The binder covers a run of strands on its target, together with neighbouring loops and one face of a helix, a surface where acidic side chains lie beside hydrophobic ones. The target is a bacterial protein containing a transcriptional coactivator p15 (PC4) C-terminal domain, and the binder is an antibody Fv. All structures and binding effects here are computed, not measured.

Target sequence: MAEFTFNIEEHLLTLSENDKGWTKELNRVSFNGAEAKWDIRTWSPDHTKMGKGITLTNEEFKTILDAFRK

Starting binder: VH: EVQLVESGGGLVQPGGSLRLSCAASGFTYSYNNMHWVRQAPGKGLEWVASIYSSIDFTSYADSVKGRFTISADTSKNTAYLQMNSLRAEDTAVYYCARHKYKRIPSYRIAVRFGYWGQGTLVTVSS VL: DIQMTQSPSSLSASVGDRVTITCRASQSIFSDLAWYQQKPGKAPKLLIYSASRLQSGVPSRFSGSRSGTDFTLTISSLQPEDFATYYCQQYLYLDTFGQGTKVEIK

A model of the two together, with the target as the first chain:
């Protein structure tokens, strides 16, 4: 069985931080070596543990940006 | 290895236009970002504009919004800054900059402006 | 926008001195702060990112810390090559630099 892997390839935005140093972030993340997607997720302070989150395709993320660009 | 080289600076009259280029080499271009930072003579650093090519997202400082346009040609590994309606206060050395990435086990973390070019001087003077 | 108030604007110190430079953010920026060194006629060089993490190849005499919206760059034992201007940069959004601190060696 292949192990689950992830790679935070670019950090874009920190959204919040809790009192234990976990952050909610917008990043580009590659899961299992796949092409990176936009990812909104909580992270441990050392970024070795990921919390709950959601991924967005490049098209989905661009739709969000275009809706608010002005 | 990794290099950013600016070009296109020079002397221009107020109201004129100039196009700066930033040629990049030695980079892997997945998630390209490029940034322009300027420094007026004897003054501090001022962020000007950013482009994130993968999502075609651009942002600008208020001082240049509407006058400057950042763009990129990823096939040439080059970013551009089109500067229109130039003013005396736009006189500065213009640097291009890019995120550097630190590899840690299991992931990379972007470490803000880790790569800088040498700068190109733009002088706006009558 | 997020303003960065950097102090002092300049200082003079001797080789071996402990030097501290501070930046205060006008609002929370979490730990999204970097420190840069710039020598005359050169591009800035990244020293510290994420408020306290040392960039590769930067001497260990440099360190950064955060207390709320207050950030500090420390040089534990100033060396002759540390003559430079230092800038903080918030990068939460719309990147803002502090005004800079010129460090002069006596």
């Amino acid at each position: 069985m292949a192990e689950f892997t992830f790679n935070i390839e670019e950090h874009l935005l920190t959204l919040s931080e809790n009192d234990k140093g976990w952050t909610k972030e917008l990043n580009r993340v590659s899961f299992n070596g796949a092409e990176a997607k936009w990812d909104i997720r909580t992270w441990s302070p050392d970024h070795t543990k990921m919390g709950k989150g959601i991924t967005l395709t490049n098209e989905e993320f661009k739709t969000i940006l275009d809706a608010f660009r002005k | 290895e990794v290099q950013l080289v600016e070009s296109g600076g020079g002397l221009v009259q107020p109201g004129g236009s100039l196009r700066l280029s930033c040629a990049a080499s030695g980079f892997t271009y997945s998630y390209n970002n490029m940034h322009w930072v300027r420094q007026a003579p004897g003054k501090g650093l001022e962020w000007v504009a950013s482009i994130y090519s993968s999502i075609d997202f651009t942002s600008y400082a208020d001082s240049v919004k509407g006058r400057f346009t950042i763009s990129a040609d990823t096939s040439k590994n080059t970013a551009y800054l089109q500067m229109n309606s130039l003013r005396a206060e736009d006189t500065a050395v213009y640097y291009c900059a890019r995120h550097k990435y630190k590899r840690i086990p299991s992931y990379r973390i972007a470490v803000r402006f880790g790569y800088w070019g040498q700068g190109t001087l733009v002088t706006v003077s009558s | 926008d997020i303003q960065m108030t950097q102090s002092p604007s300049s200082l003079s110190a001797s080789v071996g001195d402990r030097v501290t430079i501070t930046c205060r953010a006008s609002q929370s920026i979490f730990s999204d702060l970097a420190w840069y060194q710039q020598k005359p006629g050169k591009a800035p060089k990244l020293l510290i990112y994420s408020a306290s993490r040392l960039q590769s190849g930067v001497p260990s005499r440099f360190s950064g810390s955060r207390s709320g919206t207050d950030f500090t760059l420390t040089i534990s034992s100033l060396q002759p090559e540390d003559f430079a201007t230092y800038y903080c940069q918030q990068y939460l959004y719309l990147d803002t630099f502090g005004q800079g601190t010129k460090v002069e060696i006596k």

Binder residues carry H: for the heavy chain or L: for the light chain, and unprefixed residues are the target's. Numbering is sequential along each chain. Each variant is built on the template, the best design so far.

Were the binder to take on H:p.Tyr31Leu, the predicted result would be essentially no change in binding. In CDR-H1, the tyrosine lies against Glu9 and hydrogen-bonds to it, whereas leucine finds no lasting partner. That contact appears dispensable, and the starting design remains the template.

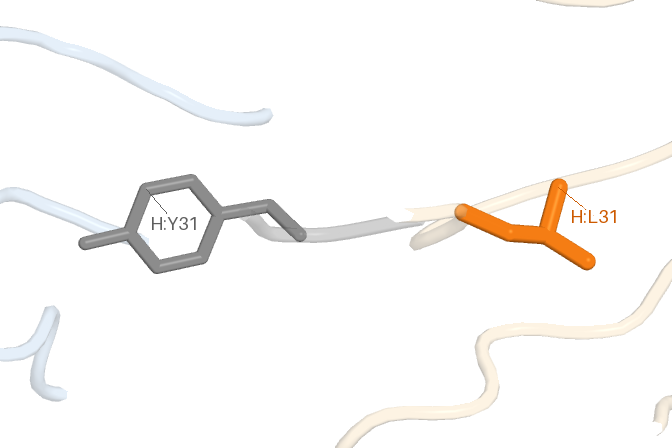
H:p.Tyr31Leu, with the old binder laid onto the new pose, the old side chain gray and the new orange; target residues, blue elsewhere, are too distant to be drawn. Each close-up shows one of several predicted models, with close polar atoms joined by dashes; the text goes by what most predictions agree on, which may be fewer bonds.

Basically, H:p.Ala110Pro pushes predicted binding upward. This CDR-H3 position rests on Glu10 as alanine and on His11 as proline. Proline restricts the backbone, so it may hold the loop in a shape that suits this strand. The variant becomes the template.

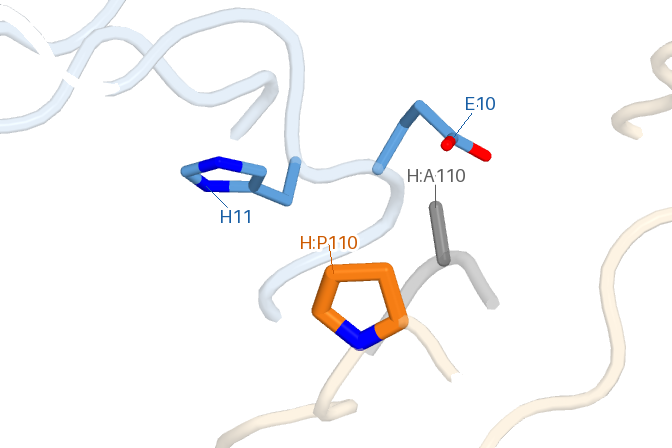
H:p.Ala110Pro beside target Glu10 and His11.

With H:p.Ser106His + L:p.Phe30Leu + L:p.Asp32His in place, the target is predicted to be engaged far worse than by the template. Beforehand, H:Ser106 in CDR-H3 grazes Phe6 and Asn7, while in CDR-L1, L:Phe30 covers Thr14 through Glu17 and L:Asp32 hydrogen-bonds to Thr14. The variant cannot be placed reliably on the target and is dropped, with no single mutation identifiable as the cause.

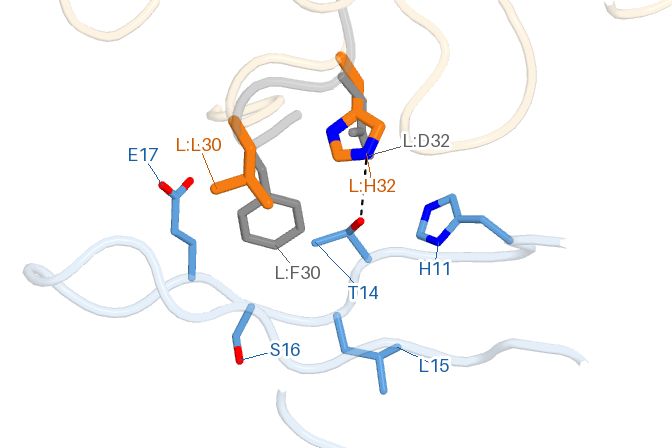
L:p.Phe30Leu + L:p.Asp32His with target His11 and Thr14 through Glu17.

Here's what L:p.Phe30Asn does to this binder: it sharply lowers predicted affinity. Phenylalanine spans Thr14, Leu15, Ser16 and Glu17, but asparagine reaches only Thr14, touching it and hydrogen-bonding to its backbone. That bond apparently cannot replace a broad ring lying across the strand, so phenylalanine stays.

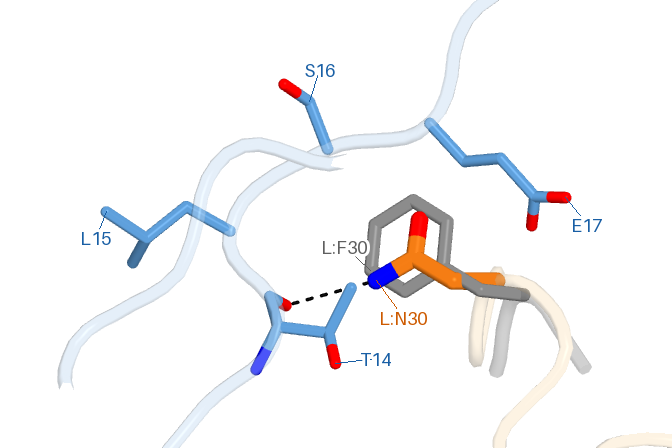
L:p.Phe30Asn against target Thr14 through Glu17.

Change: H:p.Ser106Leu + H:p.Pro110Leu + L:p.Ser31Ile. Expected effect on the binder's hold on the target: far looser. In the template, H:Pro110 sits on His11, H:Ser106 skims Phe6 and Asn7, and L:Ser31 in CDR-L1 brushes Glu17. No dependable pose emerges for the variant, which is set aside. Losing the proline may contribute, but so may the bulk replacing either serine.

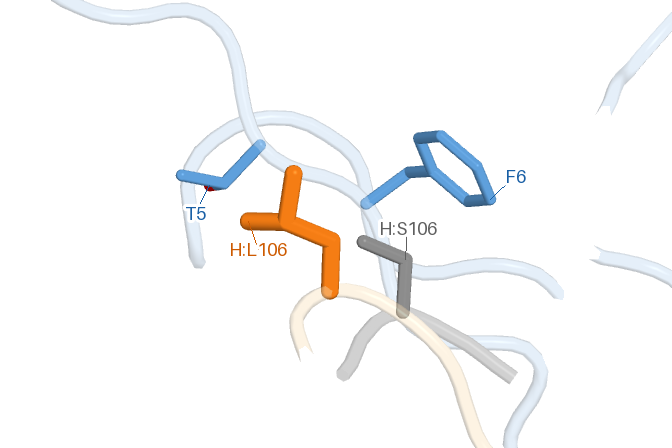
H:p.Ser106Leu near target Thr5 and Phe6.

The H:p.Arg108Ser substitution is roughly neutral with respect to computed affinity. This CDR-H3 arginine leans on Glu9, while serine instead makes a backbone hydrogen bond to Asn7. One contact may offset the other, and the template keeps arginine.

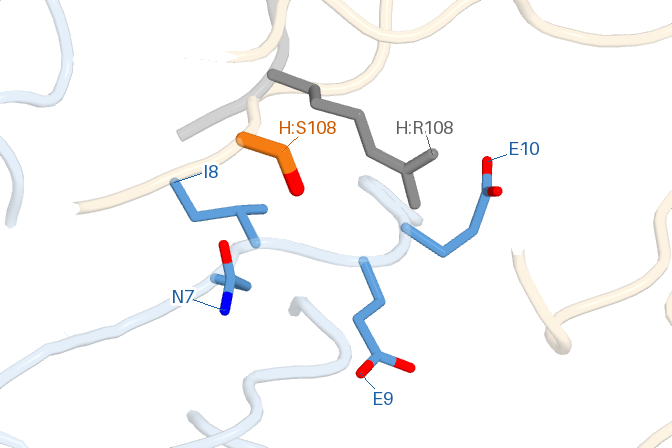
H:p.Arg108Ser alongside target Asn7 through Glu10.

Were the binder to take on L:p.Phe30Tyr, modelled binding would stay about the same. Tyrosine preserves the coverage of Thr14 through Glu17 and adds a hydrogen bond to the Leu15 backbone, while H:Arg108 picks up contact with Asn7. The shared aromatic ring seems to be what counts. The mutation is not carried forward.

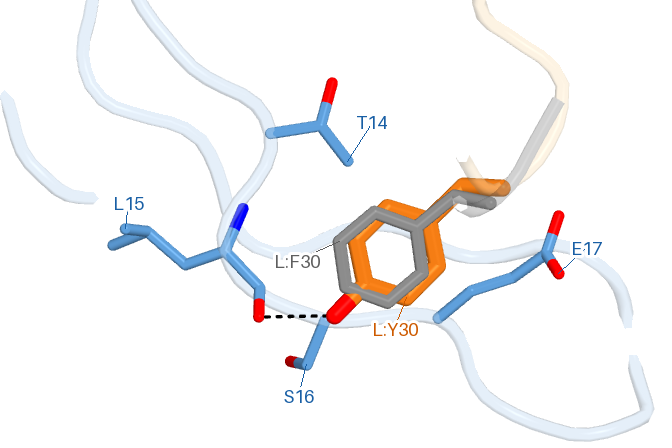
L:p.Phe30Tyr against target Thr14 through Glu17.

Basically, H:p.Tyr107Phe moves predicted binding almost nowhere. In CDR-H3, tyrosine nestles against Ile8, Trp43 and His47, whereas phenylalanine meets Phe6 and His47. The hydroxyl appears unnecessary, and the template stands.

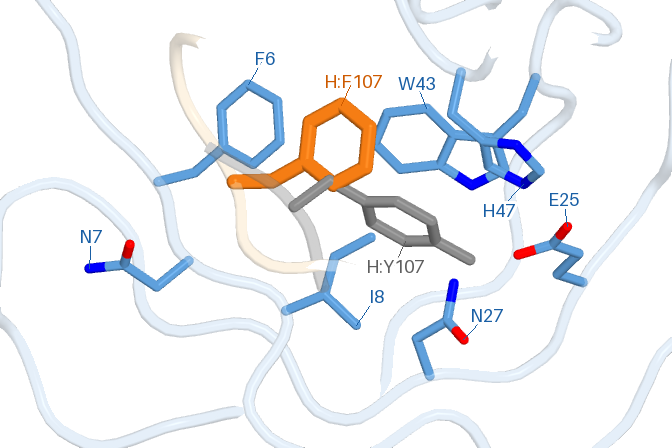
H:p.Tyr107Phe among target residues including Phe6, Ile8, Trp43 and His47.

With H:p.Tyr31Arg in place, the target is expected to be engaged about as well as by the template. The tyrosine only grazes Glu9 in this template, and arginine only grazes Glu9 and Glu35. Although the charges are complementary, no salt bridge forms, and arginine is not adopted.

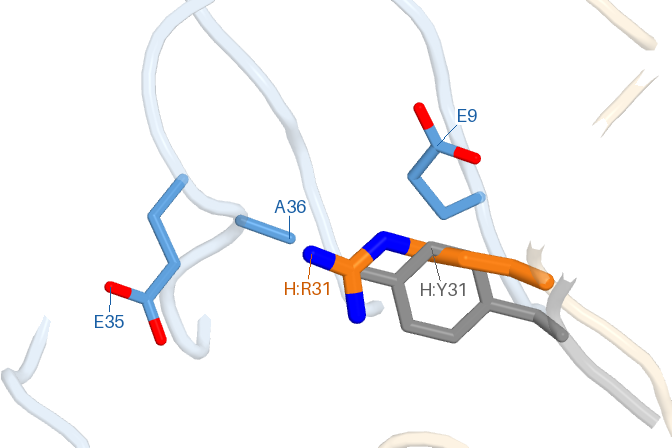
H:p.Tyr31Arg near target Glu9, Glu35 and Ala36.

Here's what H:p.Ile55Thr + H:p.Tyr101His + L:p.Asp32Tyr does to this binder: it greatly lowers computed affinity. In the template, H:Ile55 in CDR-H2 presses against Arg28 and Trp38, H:Tyr101 in CDR-H3 hydrogen-bonds to Glu10, and L:Asp32 bonds to Thr14. The variant has no trustworthy bound arrangement and is discarded. Hydrophobic packing and hydrogen bonding may both suffer, but their shares cannot be separated.

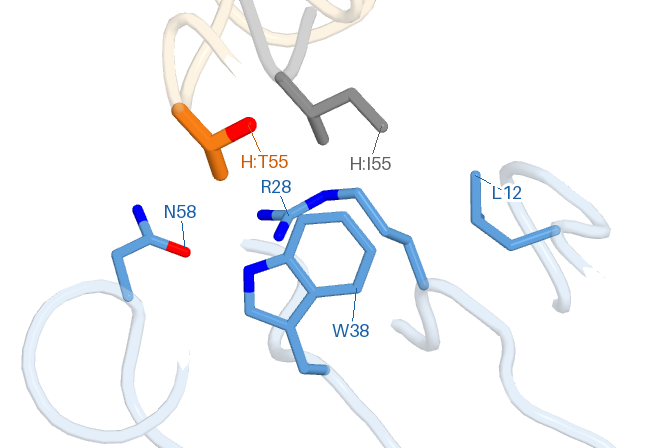
H:p.Ile55Thr with target Leu12, Arg28, Trp38 and Asn58.

Change: H:p.Ser106Asp. Predicted effect on the binder's hold: neither noticeably tighter nor looser. Serine makes only glancing contact with Phe6 and Asn7, and aspartate brings a negative charge near Glu3. Any repulsion seems to cost little, for reasons the contacts do not reveal. Serine stays.

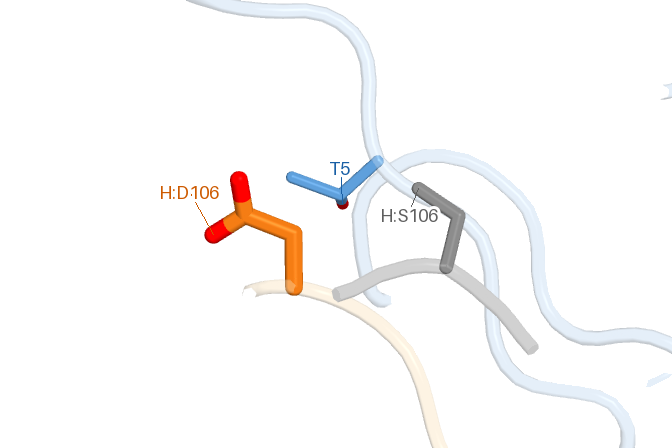
H:p.Ser106Asp near target Thr5, with the old binder laid onto the new pose.

The L:p.Phe30Ile substitution reduces predicted affinity for the target. Isoleucine keeps contact with Thr14, Ser16 and Glu17 but loses Leu15. It falls between the aromatic residues and asparagine, suggesting that hydrophobic bulk helps but a flat ring covers this strand best. The template retains phenylalanine.

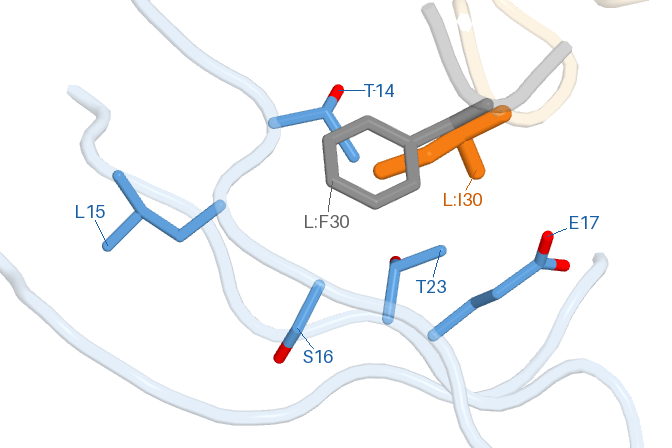
L:p.Phe30Ile with target Thr14 through Glu17 and Thr23.

Were the binder to take on H:p.Tyr107Gly, the predicted result would be an improvement in binding. Glycine gives up the ring's contacts with Ile8, Trp43 and His47 and merely brushes Phe6 and Asn7. Its neighbours gain packing, however: H:Ile104 on Phe6, H:Arg108 on Asn7 and H:Ile109 on Ile8. Since phenylalanine here is neutral, removing the ring or freeing the backbone probably lets CDR-H3 settle along the strand. This variant becomes the template.

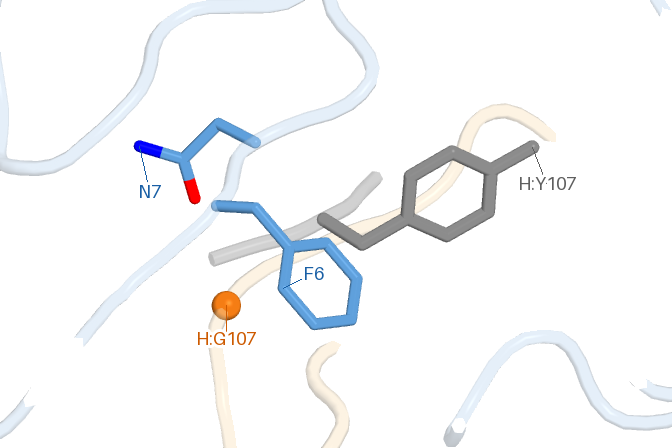
H:p.Tyr107Gly near target Phe6 and Asn7, with the old binder laid onto the new pose.

Basically, H:p.Asn33Ser + H:p.Ile109Arg + L:p.Leu92Arg pushes modelled binding upward. In CDR-H1, H:Ser33 keeps the hydrogen bond to Glu10 and adds another through its backbone. H:Arg109 preserves the packing on Ile8 and His47 and also hydrogen-bonds to His47, as suits a long side chain with a polar tip. In CDR-L3, leucine's packing on Thr14 gives way to faint contact with Leu13 and Thr14. Elsewhere, H:Asn32 gains a backbone hydrogen bond to Glu10 and settles against Glu10 and Arg28, while H:Ile55 leaves Arg28. The richer hydrogen bonding may explain the gain, though no mutation is tested alone. All three enter the template.

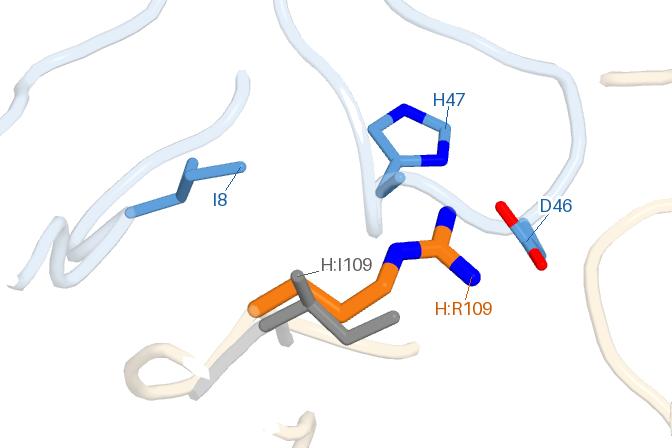
H:p.Ile109Arg with target Ile8, Asp46 and His47.

With H:p.Ser106Gly in place, the target is predicted to be engaged about as well as by the template. Serine now rests on Phe6 and shares a main-chain hydrogen bond with it, and glycine keeps only the bond. H:Ile104 gains contact with His47, while H:Arg108 trades its Glu9 salt bridge for a main-chain bond to Phe6. These shifts may cancel, and serine is retained.

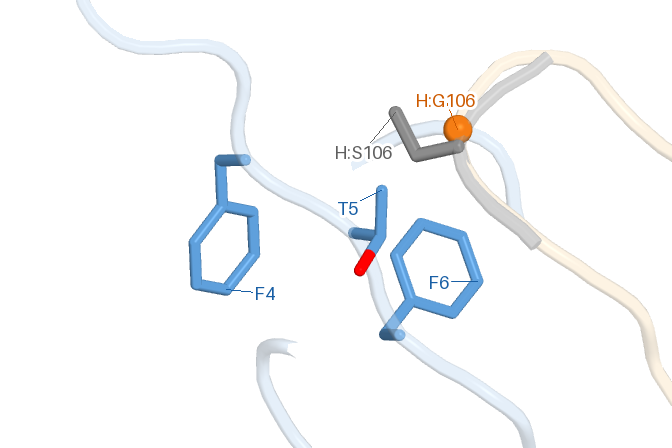
H:p.Ser106Gly beside target Phe4, Thr5 and Phe6.

The best design overall carries H:p.Asn33Ser + H:p.Tyr107Gly + H:p.Ile109Arg + H:p.Ala110Pro + L:p.Leu92Arg. It is predicted to bind far better than the starting binder, with a confidently modelled interface.

Final binder: VH: EVQLVESGGGLVQPGGSLRLSCAASGFTYSYNSMHWVRQAPGKGLEWVASIYSSIDFTSYADSVKGRFTISADTSKNTAYLQMNSLRAEDTAVYYCARHKYKRIPSGRRPVRFGYWGQGTLVTVSS VL: DIQMTQSPSSLSASVGDRVTITCRASQSIFSDLAWYQQKPGKAPKLLIYSASRLQSGVPSRFSGSRSGTDFTLTISSLQPEDFATYYCQQYRYLDTFGQGTKVEIK

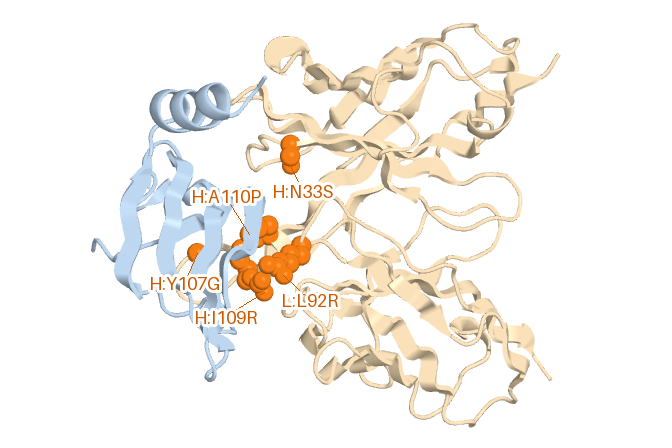
The final complex, with the target pale blue, the binder pale orange and side chains that differ from the start as orange spheres.

Against this target, the predictions favor a CDR-H3 that follows Phe6 through His11 closely, with glycine at H:107, proline at H:110 and main-chain hydrogen bonds from H:Ser106 and H:Arg108. They also favor hydrogen-bonding partners for Glu10 and His47, supplied by H:Ser33 and H:Arg109, although these are supported only jointly with L:Arg92. The stretch from Thr14 to Glu17 calls for an aromatic ring at L:30, either phenylalanine or tyrosine.

The modelled interface also draws on hydrophobic packing from H:Tyr52, H:Ile55 and H:Phe57 across Leu12, Trp38 and the helix, and on polar links from H:Tyr101 to the Glu9 backbone, L:Asp32 to Thr14 and L:Arg66 to Glu17, none of them tested alone. Single mutations tried at H:31, H:106 and H:108 offer no predicted gain. The predictions argue against losing the ring at L:30, keeping one at H:107, or replacing H:Ile55, H:Tyr101 and L:Asp32 together.